Client: The target is the Lj965 prophage protein: MNFLSEQDNKKMIKKAGEFLEGDFHVIINYSGMPLVNLSSPLLDPTGVSGSANVNRAEKTFAHDIDQMGTVQACRSCVKAVVETINSCTDTEHKPLRTILFRRYIKGDFDLWIYQDLNMSRSKYTRLRKQALLEFAQRSESYGQKYDTKGLMPSFS

The starting minibinder is: SAVEETKDRIEAGKVDPESVEAQLAELKEKDPERYGEPIARAEAAEDPEEIIAIMSAAMQKVAADPDDEDPDDIYMNLQVLLILMVMLLMEKQQ

Consultant: Every structure and outcome here is computed, and none rests on a binding measurement.

Client: What do the binder edits E5R and M76Y do together?

Consultant: This mutant is predicted to bind more weakly, so the start remains the reference, meaning the best design so far. Binder E5, in helix 1, sits near the like-charged target D108, while M76, in helix 5, packs against target D110, R121 and Y124. The mutant cannot be placed reliably. Arginine should ease the repulsion, so the rigid tyrosine may be the problem, but neither edit is isolated.

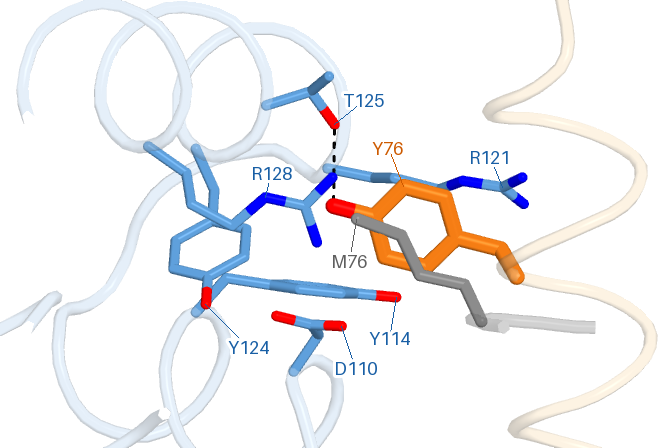
M76Y near target D110, R121 and Y124, with the old side chain gray, the new one orange and target residues blue. In every panel, a dashed line is a polar contact in that particular model; the description keeps to bonds found in a majority of the models.

Client: What about V20T?

Consultant: It is expected to reduce affinity and is dropped. Binder V20, in helix 2, only grazes target L111. Threonine replaces a methyl with a hydroxyl, which may suit that greasy neighbor poorly, though its own contacts are uncertain.

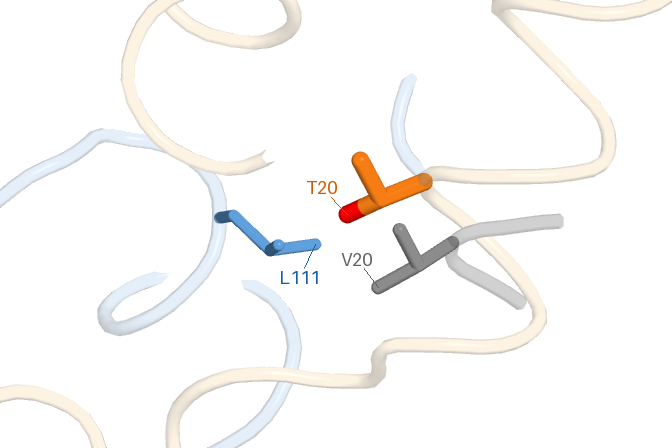
V20T laid onto the earlier design's pose, beside target L111.

Client: And R9I with N77E?

Consultant: The pair is predicted to bind more weakly, so the reference stands. Binder R9, in helix 1, lies against target W112 and forms a salt bridge with D116, despite the target's nearby R102. Binder N77, in helix 5, hydrogen-bonds to target R121. No dependable pose emerges. Isoleucine cannot keep the salt bridge, but either edit could be responsible.

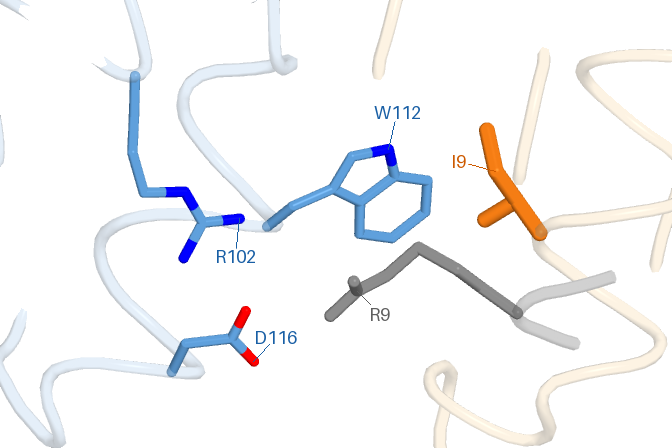
R9I overlaid on the earlier pose, with target R102, W112 and D116.

Client: How do A2L and D73S fare?

Consultant: They are expected to reduce affinity, and neither is kept. Binder A2, in helix 1, rests on target F109, and D73, in helix 5, pairs with target R121. Leucine might crowd the ring, and serine gives up the charge, but with the binding mode unresolved both explanations are tentative.

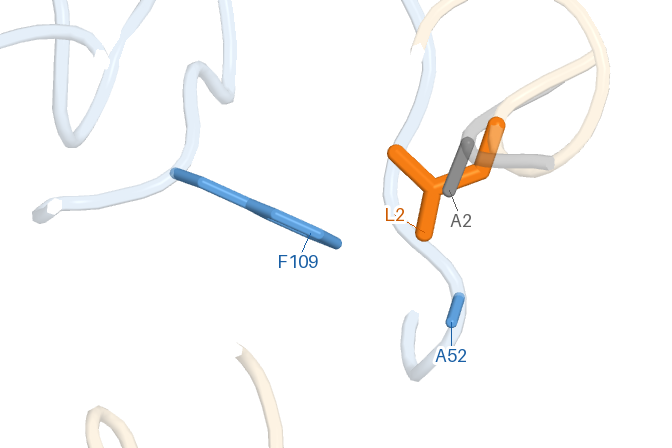
A2L overlaid on the earlier pose, with target A52 and F109.

Client: What happens with Q23D and Y75P?

Consultant: This mutant is predicted to bind more tightly and becomes the reference. In helix 2, binder Q23 hydrogen-bonds to target Y114 and R121, while D23 keeps only the Y114 bond, although its charge may suit the nearby arginine. In helix 5, proline gives up the packing of Y75 against target R103.

Elsewhere, binder S19 meets target Q115, binder V80 meets target L111, and binder Q79 trades contacts with the target's D110 side chain for a bond to the L111 backbone. Binder D72 loses its salt bridge to target R128. The interface seems to resettle, and neither edit can take sole credit.

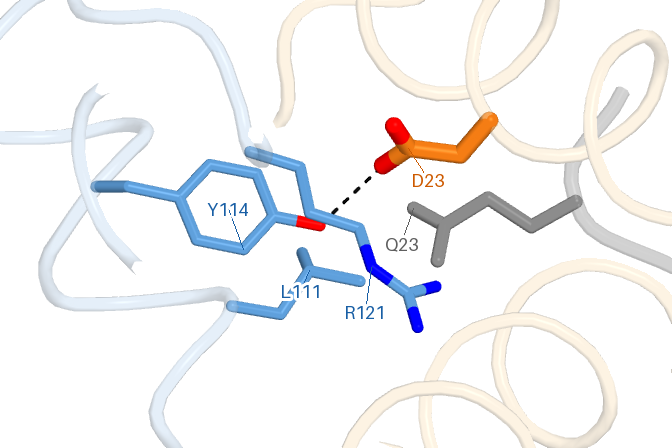
Q23D with target L111, Y114 and R121.

Client: What does D23L do?

Consultant: It is expected to reduce affinity sharply, so D23 stays. Leucine has neither a charge nor a way to hydrogen-bond to target Y114. That probably matters, though the mutant's placement is too uncertain to confirm it.

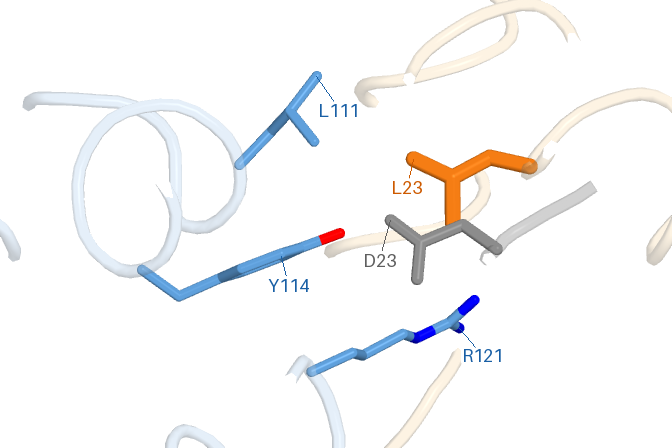
D23L with target L111, Y114 and R121.

Client: And L27W together with N77Q?

Consultant: This mutant is predicted to bind far more weakly and is set aside. Binder L27, in helix 2, just brushes target R121, the hydrogen-bond partner of binder N77. There is no trustworthy pose, but two larger side chains could crowd that arginine.

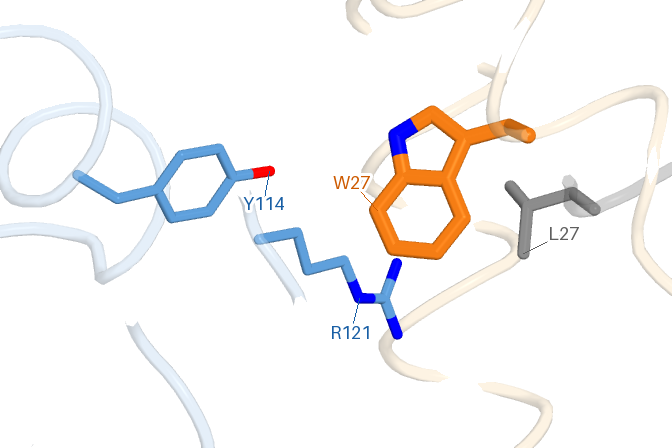
L27W overlaid on the earlier pose, with target Y114 and R121.

Client: How about D23I?

Consultant: It is predicted to bind much more weakly, leaving the reference unchanged. Its contacts are unresolved, but isoleucine also forfeits the bond to target Y114. Two differently shaped hydrophobic residues fare alike, which suggests a need for polarity here.

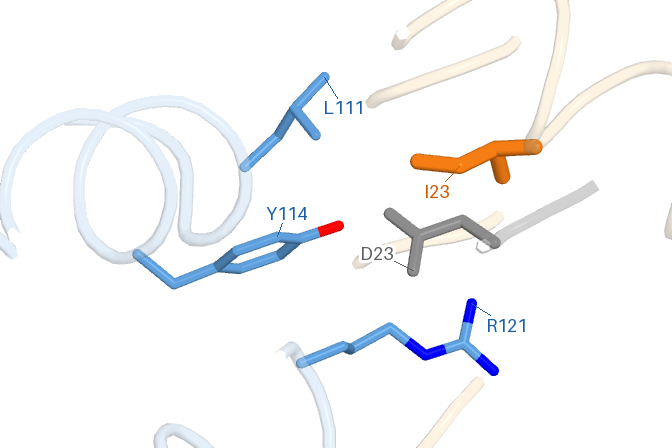
D23I with target L111, Y114 and R121.

Client: What does N77Q do alone?

Consultant: It is expected to reduce affinity and is not kept. Glutamine retains the amide but adds a methylene, perhaps overshooting target R121, though no reliable pose shows this. The loss is smaller than with L27W included, suggesting that tryptophan adds its own penalty.

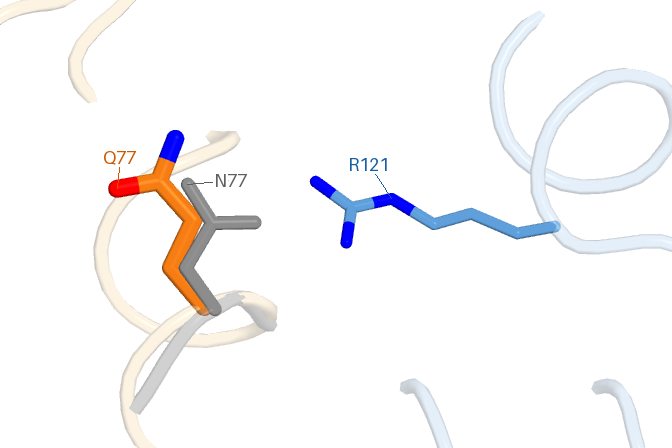
N77Q overlaid on the earlier pose, beside target R121.

Client: And R9Y?

Consultant: The mutant is predicted to bind more weakly, so R9 stays. Tyrosine could in principle lie against target W112, but it cannot replace the salt bridge to target D116. Where it would sit remains unclear.

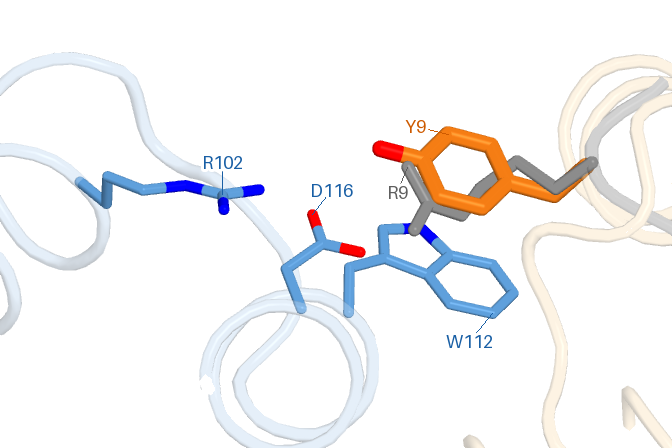
R9Y overlaid on the earlier pose, with target R102, W112 and D116.

Client: What is the effect of M76E?

Consultant: It is expected to reduce affinity greatly and is discarded. Methionine fits among target D110, R121 and Y124, whereas the mutant finds no convincing pose. Burying a carboxylate beside D110 probably costs more than attraction to R121 repays.

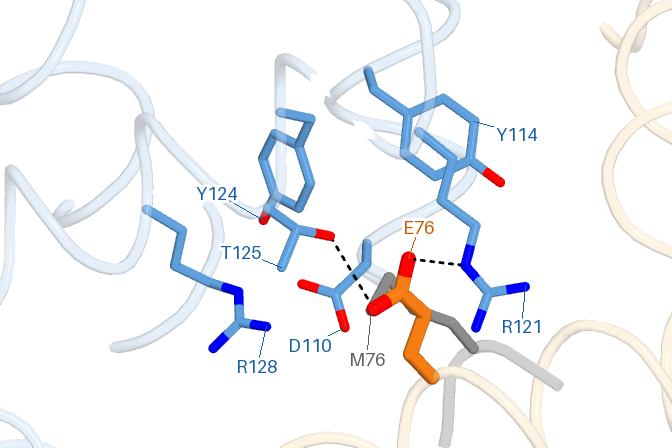
M76E among target residues including D110, R121 and Y124.

Client: What about I83L?

Consultant: This mutant is predicted to bind more tightly and is the new reference. Both side chains, in helix 5, pack against target L111 and W112. Binder D23 gains packing on target Y114, while binder V15 and V80 lose theirs on target W112 and L111, respectively. Unchanged partners at position 83 leave the gain unexplained, though leucine may fit the patch or the helix better.

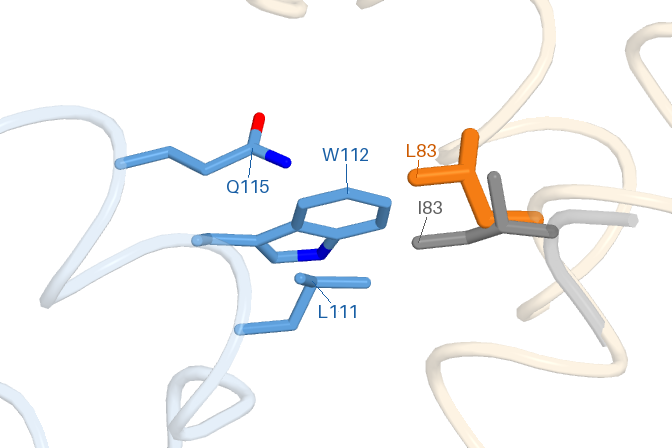
I83L with target L111, W112 and Q115.

Client: How does M76R fare?

Consultant: It is predicted to bind far more weakly, so M76 remains. The mutant has no settled pose, but arginine would bring positive charge against target R121, where methionine packs. With both charges disfavored, this site appears to want a nonpolar chain.

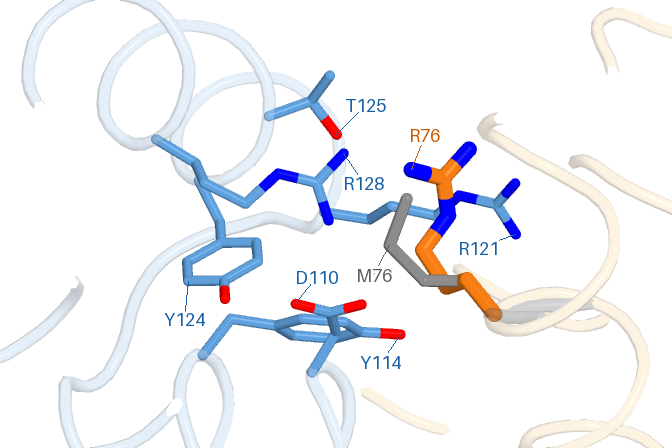
M76R overlaid on the earlier pose, near target D110, R121 and Y124.

Client: And D23L combined with D47S?

Consultant: They are expected to reduce affinity severely, and both are dropped. Binder D23 bonds to and packs against target Y114, whereas L23 only skims target L111, Y114 and R121. Binder L82 gains contact with target F109, apparently without compensating. Binder loop position 47 has no lasting target contact either way, so D23L, already harmful alone, is the likely cause.

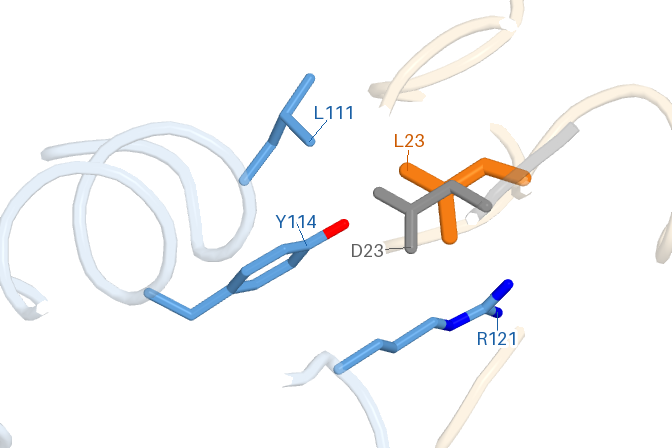
D23L beside target L111, Y114 and R121.

Client: What do L83I and Q93R do?

Consultant: This mutant is predicted to bind much more weakly, and the reference holds. It undoes the favorable leucine against target L111 and W112, while binder Q93, in a loop, has no stable partner on the target. The reversal plausibly contributes, but the pose is uncertain and Q93R may share the blame.

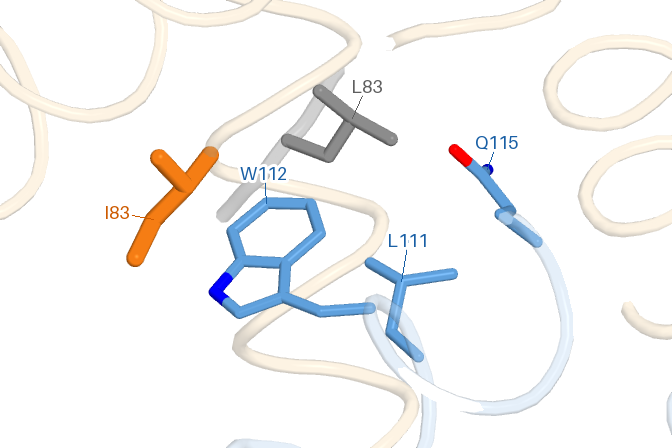
L83I overlaid on the earlier pose, with target L111, W112 and Q115.

Client: How about E5I with Q79K?

Consultant: The pair is expected to reduce affinity steeply and is rejected. Binder E5 only lightly touches target W112. Binder Q79, in helix 5, packs against target F109 and L111 and hydrogen-bonds to the backbone of D110 and L111. Lysine cannot reproduce an amide's bonding pattern, making it the stronger suspect, although it is not isolated and the new contacts are unknown.

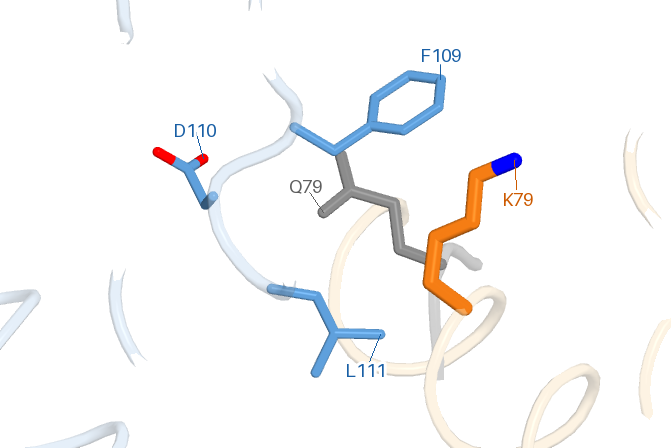
Q79K with target F109, D110 and L111.

Client: What happens with P75T?

Consultant: It is expected to enhance affinity and is carried forward. Neither residue holds a contact with the target, so the effect looks indirect. Removing proline may relax helix 5: binder D73 gains a backbone hydrogen bond with target R121, and binder D72 packs against target R128, although it also approaches the like-charged target E21.

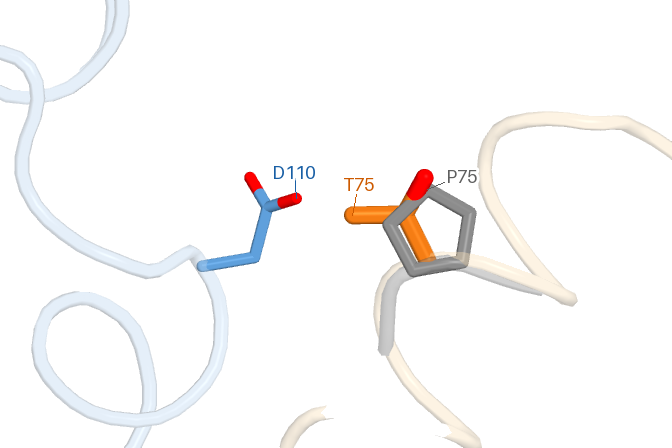
P75T near target D110.

Client: And V20T with K92R?

Consultant: This mutant is predicted to bind more tightly and becomes the reference. Binder V20 now grazes target Q115, and threonine turns that into a hydrogen bond. Binder loop residues V15 and D16 gain packing on target W112 and Q115, respectively. Position 92, in helix 5, makes no persistent contact before or after.

V20T alone is unfavorable in the starting design, where its neighbor is target L111. A polar partner may explain the difference, but a contribution from K92R cannot be excluded.

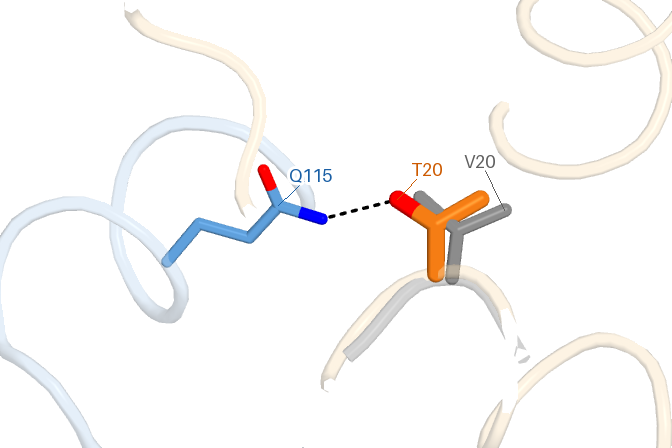
V20T beside target Q115.

Client: Which design is best overall?

Consultant: That last mutant, which is predicted to bind far more tightly than the start. It carries V20T, Q23D, Y75T, I83L and K92R: SAVEETKDRIEAGKVDPESTEADLAELKEKDPERYGEPIARAEAAEDPEEIIAIMSAAMQKVAADPDDEDPDDITMNLQVLLLLMVMLLMERQQ

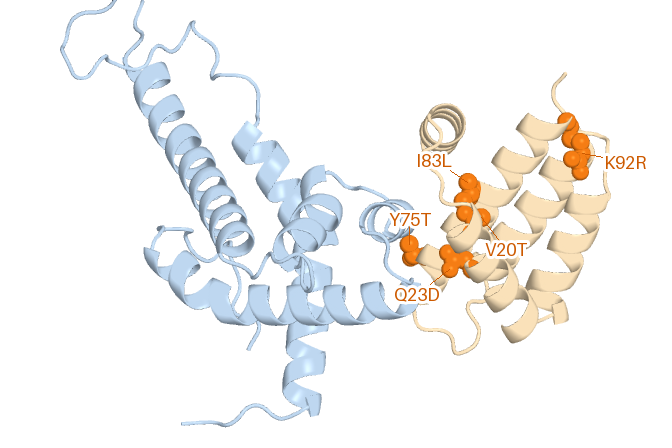
The whole final complex, with the target pale blue, the binder pale orange and side chains that differ from the start as orange spheres.

Client: So what does this target want from a binder?

Consultant: The predictions favor nonpolar packing from helix 5, with flexible M76 against target D110, R121 and Y124, and leucine at 83 against target L111 and W112. They also favor well-matched polar groups: binder Q79 on the target backbone, N77 and D73 at target R121, D23 at target Y114, and R9 across target W112 and D116. Threonine at binder position 20 appears useful when it can reach target Q115, and at 75 it is preferred to proline. The support for T20, D73 and Q79 comes from contacts and paired edits, so it is less direct.

The predictions argue against either charge at binder position 76, aliphatic side chains at 23, a longer side chain at 77, and giving up the positive charge at 9.